Designing an antibody Fv against a bacterial nucleotidyltransferase domain-containing protein

The target is a bacterial nucleotidyltransferase domain-containing protein with the sequence: MDNIPDSVREVINNYLKSLEAHHIRIRKMVLFGSYVAGKADEWSDIDVALVSDDFEGDWFKDRNRIRRLTLATDNRLSPVPYRPESLLAPDPFFKNILETGIAI

The starting Fv, numbered sequentially along each of its heavy (H:) and light (L:) chains, is: VH: QVQLQQSGAEVKKPGSSVKVSCKASGGNFNSFGISWVRQAPGQGLEWMGGIIPSSGTINYAQKFQGRVTITADESTSTAYMELSSLRSEDTAVYYCAQLDLRTLALEYWGKGTLVTVSS VL: SYVLTQPPSASGTPGQRVAISCSGSNSKIEKLYAHWYQQLPGAAPKLLIYSNDRRASGVPDRFSGSNSGTSASLAISRLQSEDEADYYCAAVDDLRATIVFGGGTKVTVL

The predicted pose of the binder on its target:
Amino acid sequence: MDNIPDSVREVINNYLKSLEAHHIRIRKMVLFGSYVAGKADEWSDIDVALVSDDFEGDWFKDRNRIRRLTLATDNRLSPVPYRPESLLAPDPFFKNILETGIAI
Amino acid sequence: QVQLQQSGAEVKKPGSSVKVSCKASGGNFNSFGISWVRQAPGQGLEWMGGIIPSSGTINYAQKFQGRVTITADESTSTAYMELSSLRSEDTAVYYCAQLDLRTLALEYWGKGTLVTVSS
Amino acid sequence: SYVLTQPPSASGTPGQRVAISCSGSNSKIEKLYAHWYQQLPGAAPKLLIYSNDRRASGVPDRFSGSNSGTSASLAISRLQSEDEADYYCAAVDDLRATIVFGGGTKVTVL
């Protein structure tokens, strides 16, 4: 029943710890993309949506703020930051992530 | 401090509609959402729906889909909830509450509007 | 749809600790992110605890919140007669983009 490799789970857990240690509290994290679709290989990105009220809502700035933590954890990580109100007003991309992804 | 002023109590006949207003003061109306929550006598809280004016997003609980209409007028900082095809079971206190977009908690509540549906 | 389950009642004597659970349904909400509301008799609900464990402004520190996975808890330590009220948990159903309340817990001070 576990469709996420243990190594990917460890990367995700380390990433969450690193984000929280740097005062980015993650309300919700959702794995999506190839690991969820069962099409992942060793080169696949680890796509994660991150929901936090510590993000300001500018995608470029929010990704840049966490870029060093992302790269220091695993260079396959591909974060997509969201603010909490996106849970009540999801864009179509996020809506699909919420419907098909694996919440961590 | 956001304050929410609701319209007064209403007595309605079955089959009619009611429209309750909720005027917000003490904040930027575009910086929060408004939710509507009802409570029938002796019962719990029931979320009906809400609006996030800055995004234009309106959501309804499935139970009320098709009978409830939520709108907002930014120029008057007022939200509205209209419930149609009223039945005696719709007798309740209807609250509006300020949705905090950071936490998604309902921070400040109106005092409620009693709607009584009787023949 | 997503359901939050609370015990219908809880009781204690003055000075005791009362805890109220809030459990999410078996579905995909792996970490409950709960808010708690107090409703005194005849009054509108009031935000008490938000984001599992943060006290709203003016709420005494004898109110605390916690979570463990799909379950959240509200604790009232040093119970006082004014704590006699109904308590509701709430969370977002992120699949439906809706807010859900628990059924409420009536706390009685004996």

All structures here are computed, and the effect of each mutation is inferred from a predicted interface rather than measured.

The first mutant combines L:Asp94→Phe with L:Ala97→Asp, and it is predicted to bind far worse than the starting Fv. Both positions lie in CDR-L3, where L:Asp94 forms a salt bridge with target Lys28 and L:Ala97 rests against target Leu88. The mutant cannot be placed reliably on the target, so its contacts are unknown. Removing a charge partner from a lysine and putting a carboxylate beside a leucine could each be costly. The starting Fv remains the working design, the best so far and the basis for the next comparison.

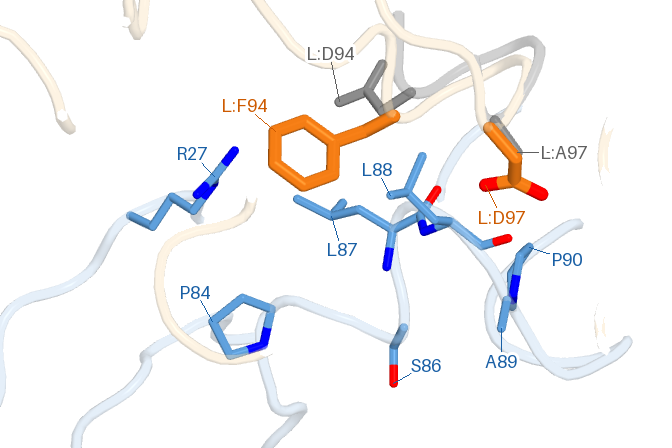
L:Asp94→Phe and L:Ala97→Asp are overlaid on the earlier pose near target Arg27, Leu87 and Leu88, with old side chains gray, new ones orange and target residues blue. Throughout, dashed lines are the polar contacts of just the one model drawn; the text follows the consensus of the predictions, so the two can differ.

Pairing H:Leu101→Ile with L:Tyr33→Phe lowers the predicted affinity. Like the residues they replace, the isoleucine in CDR-H3 lies against target Glu85 and the phenylalanine in CDR-L1 against target Arg27. Elsewhere, L:Ile99 loses contact with target Leu88, and H:Arg102 comes close to another positive residue, target Arg83. These indirect changes may explain the loss, although neither mutation can be singled out. Both are discarded.

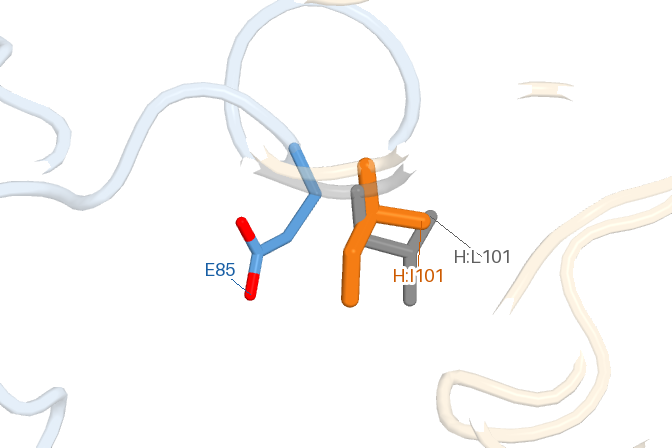
H:Leu101→Ile is shown beside target Glu85.

With H:Thr57→Ser and L:Lys31→Ile, the modelled interface deteriorates sharply. In the working design, H:Thr57 of CDR-H2 sits against target Ala89, while L:Lys31 of CDR-L1 only grazes target Ile104. One mutation removes a methyl group, and the other exchanges a flexible, charged side chain for a branched, nonpolar one. No dependable arrangement of the complex emerges to show which matters, and neither is kept.

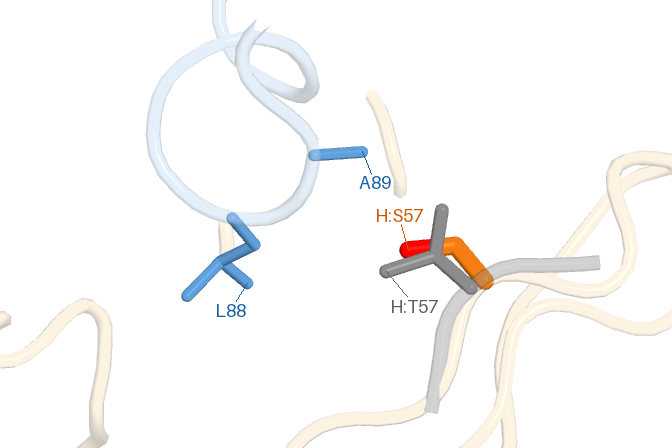
H:Thr57→Ser is overlaid on the earlier pose near target Leu88 and Ala89.

The mutant carrying H:Ser55→Lys and L:Val92→Thr is predicted to bind better. In CDR-H2, the serine hardly reaches target Ala89, whereas the longer lysine packs against it. In CDR-L3, threonine has nearly the shape of valine and retains the contact with target Leu88. Nearby, L:Asp94 gains a contact with target Leu87. Fuller coverage of this nonpolar stretch is a plausible cause, but the credit belongs to the pair, and both mutations enter the working design.

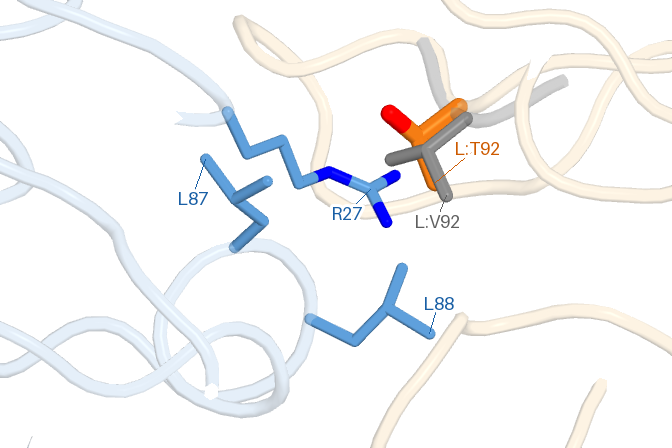
L:Val92→Thr is shown with target Arg27, Leu87 and Leu88.

L:Ile99→Leu is predicted to boost binding. This CDR-L3 position touches target Leu88 before and after the mutation, which keeps the side chain's size but moves its branch farther from the backbone. H:Ile52 now also meets target Leu88, and L:Ser51 gains a backbone hydrogen bond to target Arg25, although H:Arg102 loses a salt bridge with target Asp53. The new shape may let the two chains fit more closely around the target leucine. The mutation is carried forward.

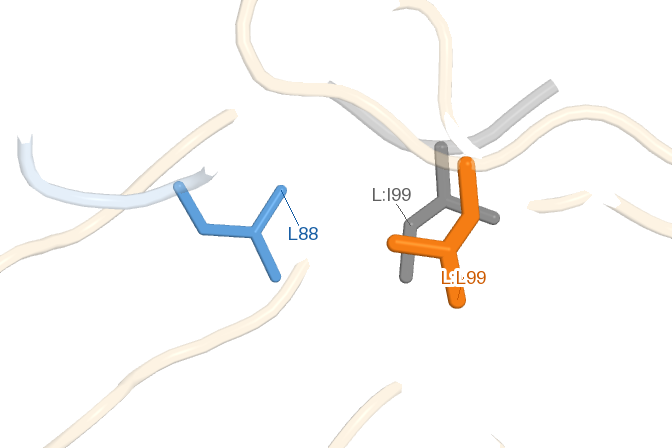
L:Ile99→Leu is shown beside target Leu88.

The modelled interface improves with L:Ile29→Glu. The isoleucine, in CDR-L1, lies against target Met1, but the glutamate has no lasting contact with the target. Its neighbour L:Lys28 gains a hydrogen bond to the backbone of target Glu99, while the bond from L:Ser51 to target Arg25 disappears. The benefit therefore seems indirect, perhaps arising from a shift in how the loop presents its lysine. L:Glu29 joins the working design.

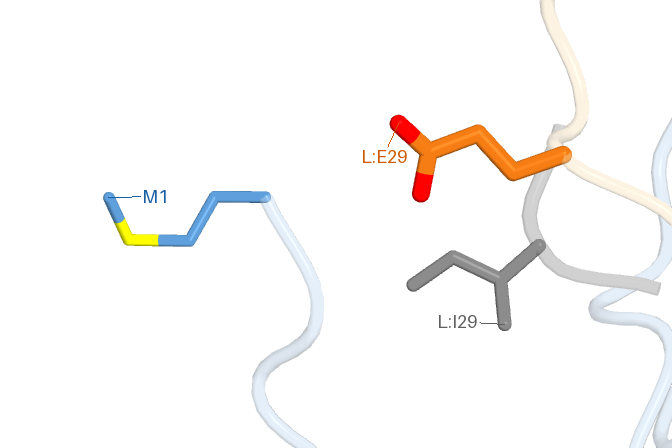
L:Ile29→Glu is shown with target Met1.

L:Tyr33→Asn leaves the predicted affinity about the same. Both the aromatic ring and the much smaller amide make contact with target Arg27. Tyrosine can stack favorably against arginine, but the result suggests that a ring is not essential at this CDR-L1 position. With no clear gain, the working design keeps its tyrosine.

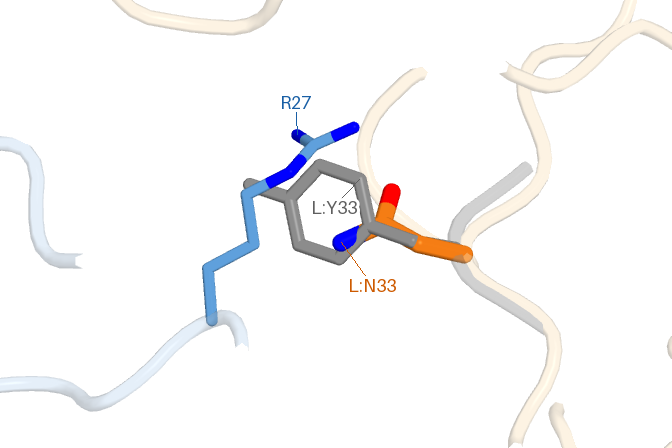
L:Tyr33→Asn is shown beside target Arg27.

The predicted effect of L:Asp94→Ile is strongly negative. Isoleucine still touches target Lys28 and Leu87, but it cannot form the aspartate's salt bridge with the lysine. Because the packing survives and this mutation is made alone, the charge pair is the likely source of the difference. That reading also fits the first mutant, which put phenylalanine here. The aspartate stays.

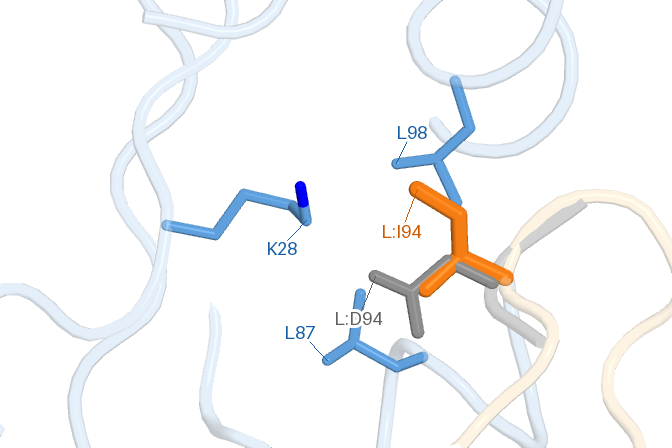
L:Asp94→Ile is shown with target Lys28, Leu87 and Leu98.

H:Arg102→Ile is predicted to diminish binding greatly. Either side chain at this CDR-H3 position contacts target Asp53, and the mutant even regains the backbone hydrogen bond from L:Ser51 to target Arg25. The contacts alone thus do not explain the loss. Arginine may still be attracted to the acidic target residue without forming a direct salt bridge, an advantage that isoleucine would lack. The arginine is retained.

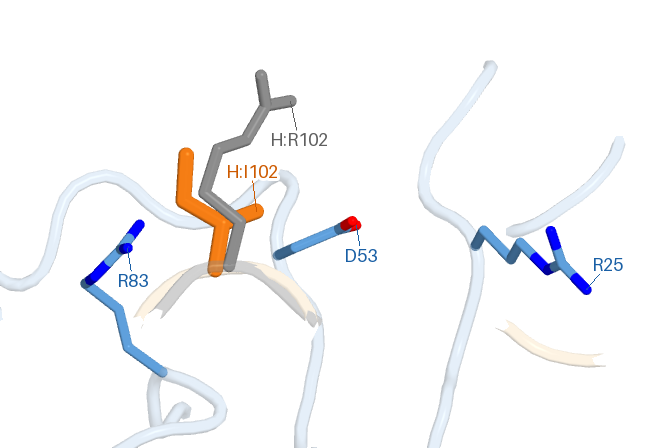
H:Arg102→Ile is shown with target Arg25, Asp53 and Arg83.

Predicted affinity is lower after L:Thr92→Ile. In the current working design, the threonine only brushes target Arg27 and Leu88. Isoleucine makes fuller contact with that leucine, but H:Leu104 loses its own contact with it, and L:Asp94 no longer packs against target Lys28 or Leu87. A side chain larger than valine or threonine appears to crowd its neighbours, so a local gain can be a net loss. Threonine remains in place.

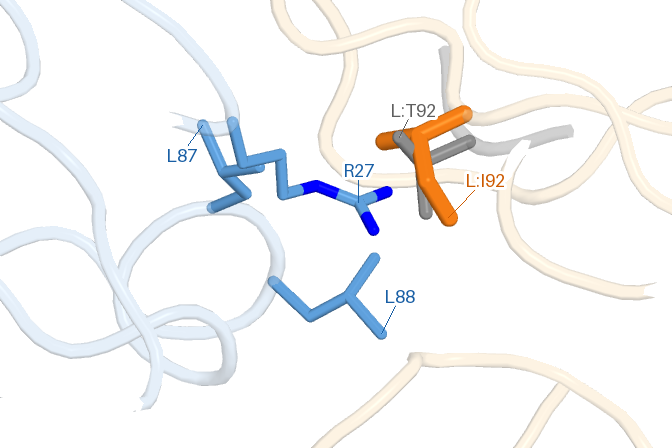
L:Thr92→Ile is shown with target Arg27, Leu87 and Leu88.

The L:Arg54→Lys mutant is predicted to bind about as well as the working design. The arginine, in CDR-L2, lies close to the like charge of target Arg25, whereas the lysine makes only glancing contact with it. Since the positive charge is conserved, this exchange says little about whether repulsion matters here. It is not adopted.

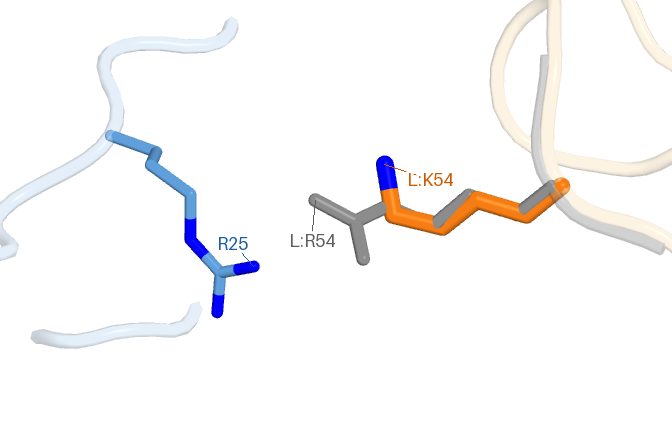
L:Arg54→Lys is shown beside target Arg25.

H:Leu101→Val has a negative predicted effect. Valine, like leucine, rests against target Glu85, so no lost contact accounts for the result. Both valine and the isoleucine tried earlier branch next to the backbone, which may suit this part of CDR-H3 less well, although the isoleucine came with a second mutation. The working design keeps leucine.

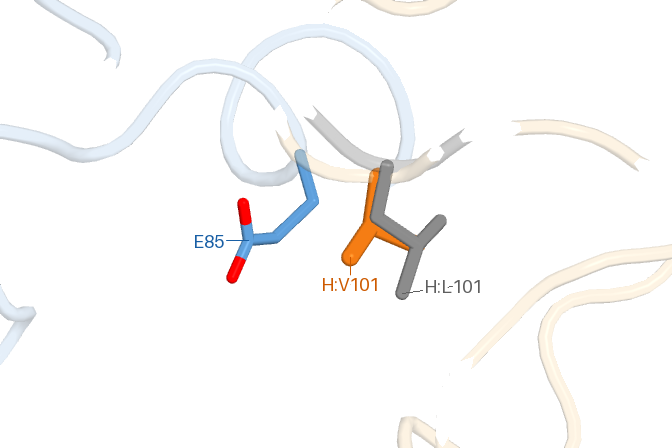
H:Leu101→Val is shown beside target Glu85.

With L:Lys28→Met, the Fv is predicted to bind far worse. The lysine in CDR-L1 lies along target Glu99 and donates hydrogen bonds to the backbone of target Glu99 and Gly101. Methionine is also long and flexible, but it has no amino group to offer those carbonyl oxygens and makes no persistent contact. The hydrogen bonds probably anchor this loop to the target, and the lysine is kept.

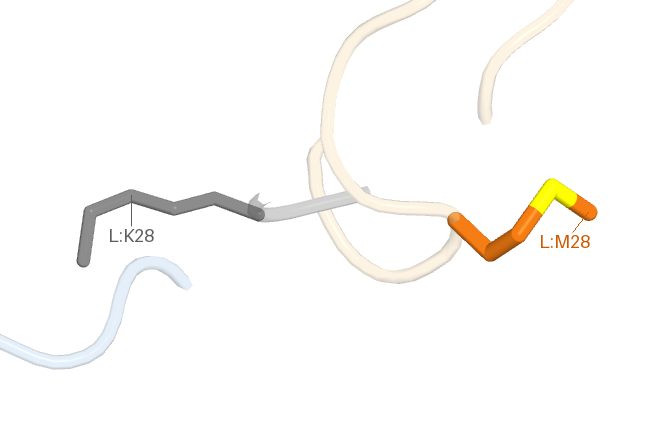
L:Lys28→Met is shown with the earlier binder overlaid on the new pose.

Together, H:Asn59→Leu and H:Leu101→Arg give a much lower predicted affinity. In CDR-H2, the asparagine's hydrogen bond to the backbone of target Leu88 gives way to simple packing, and H:Ile52 loses contact with that residue. Meanwhile, the new arginine adds a salt bridge to target Glu85, which H:Leu104 now touches too. The lost hydrogen bond may outweigh these gains, or position H:101 may simply prefer leucine, and the pair cannot separate the two explanations. Both mutations are dropped.

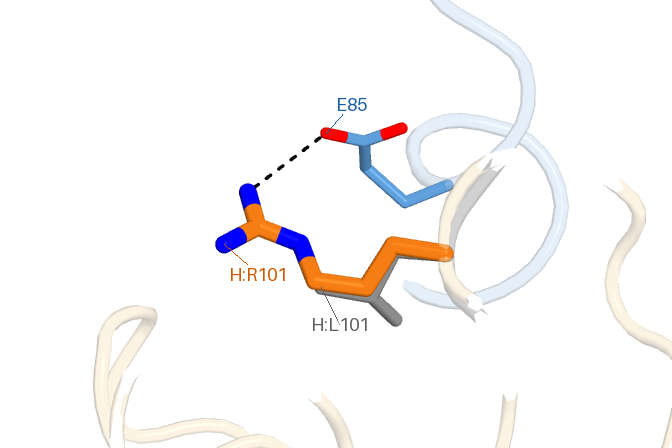
H:Leu101→Arg is shown beside target Glu85.

Combining H:Lys55→Arg with L:Thr98→Arg is predicted to diminish binding severely. Beforehand, the lysine lies against target Ala89 and the CDR-L3 threonine just reaches target Leu88. Afterward, the position of the Fv is too uncertain for contacts to be assigned. Bulky, charged guanidinium groups may be hard to accommodate around this nonpolar patch, but either mutation could be responsible. The working design is unchanged.

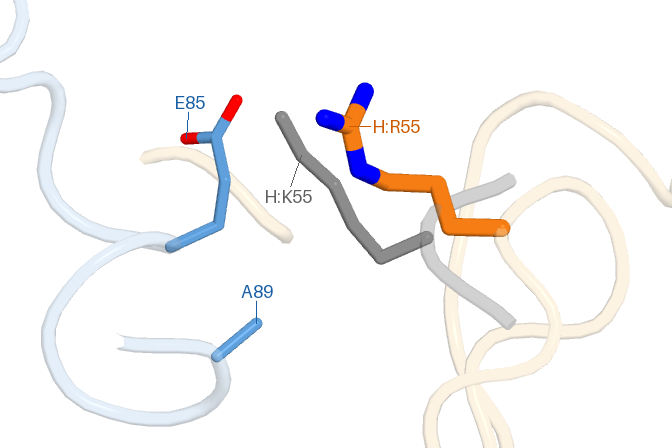
H:Lys55→Arg is overlaid on the earlier pose near target Glu85 and Ala89.

The predicted effect of H:Ile52→Leu is roughly neutral. Both isomers contact target Leu88 from CDR-H2, although H:Leu99 loses its contact with that residue in the mutant. The nonpolar cluster seems able to absorb this small rearrangement. Isoleucine is retained.

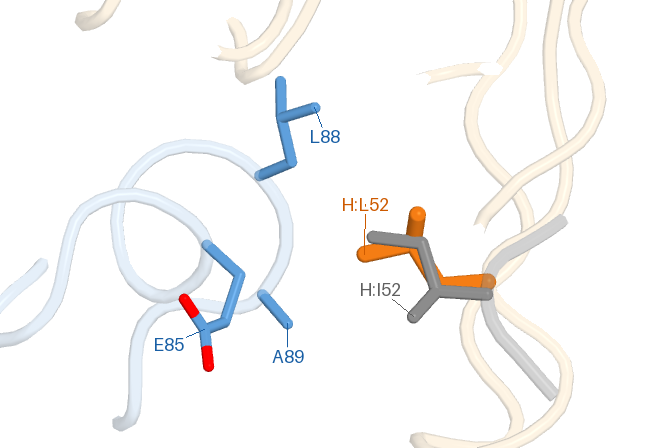
H:Ile52→Leu is shown with target Glu85, Leu88 and Ala89.

L:Arg54→Asp makes little difference to predicted binding. Reversing the charge removes the possible repulsion from target Arg25, but the short aspartate forms no stable contact in return. Arginine, lysine and aspartate all fare similarly, which suggests that this position contributes little. The mutation is not kept.

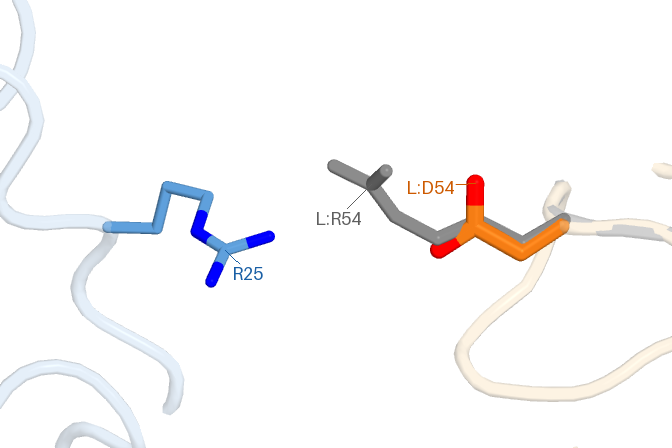
L:Arg54→Asp is shown with target Arg25.

The best design overall carries H:Ser55→Lys, L:Ile29→Glu, L:Val92→Thr and L:Ile99→Leu. It is predicted to bind far better than the starting Fv, and its interface is modelled with confidence.

Its sequence is: VH: QVQLQQSGAEVKKPGSSVKVSCKASGGNFNSFGISWVRQAPGQGLEWMGGIIPSKGTINYAQKFQGRVTITADESTSTAYMELSSLRSEDTAVYYCAQLDLRTLALEYWGKGTLVTVSS VL: SYVLTQPPSASGTPGQRVAISCSGSNSKEEKLYAHWYQQLPGAAPKLLIYSNDRRASGVPDRFSGSNSGTSASLAISRLQSEDEADYYCAATDDLRATLVFGGGTKVTVL

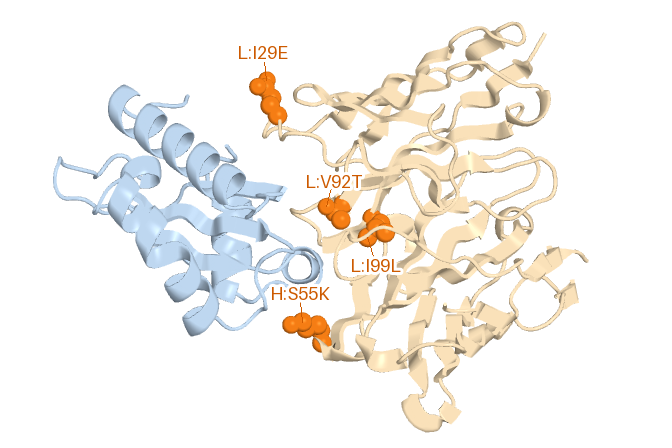
The whole final complex is shown with the target pale blue, the binder pale orange and the side chains that differ from the start as orange spheres.

The predictions favor a binder that surrounds target Leu88 with closely fitting nonpolar side chains. Here these are H:Ile52, H:Leu99, H:Leu104, L:Ala97 and L:Leu99, while H:Asn59 hydrogen bonds to the leucine's backbone and H:Lys55 and H:Thr57 cover target Ala89. Shape matters, with leucine preferred to isoleucine at L:99 and threonine to isoleucine at L:92. Leucine is also the best residue tried at H:101, against target Glu85.

Around this patch, the predictions favor particular charged residues: aspartate at L:94 to pair with target Lys28, lysine at L:28 to reach the backbone of target Glu99 and Gly101, and arginine at H:102 beside target Asp53. A salt bridge from L:Glu30 to target Lys28 and a backbone hydrogen bond from H:Thr103 to target Arg27 are also present, though untested by mutation. Positions L:33, L:54 and H:52 tolerate the single mutations tried.

The clearest change to avoid is a nonpolar replacement at L:28, L:94 or H:102, each of which carries a large predicted cost. Extra bulk or charge in CDR-L3 beside target Leu88 also looks unfavorable, as does giving up the hydrogen bond of H:Asn59, although much of that evidence comes from paired mutations.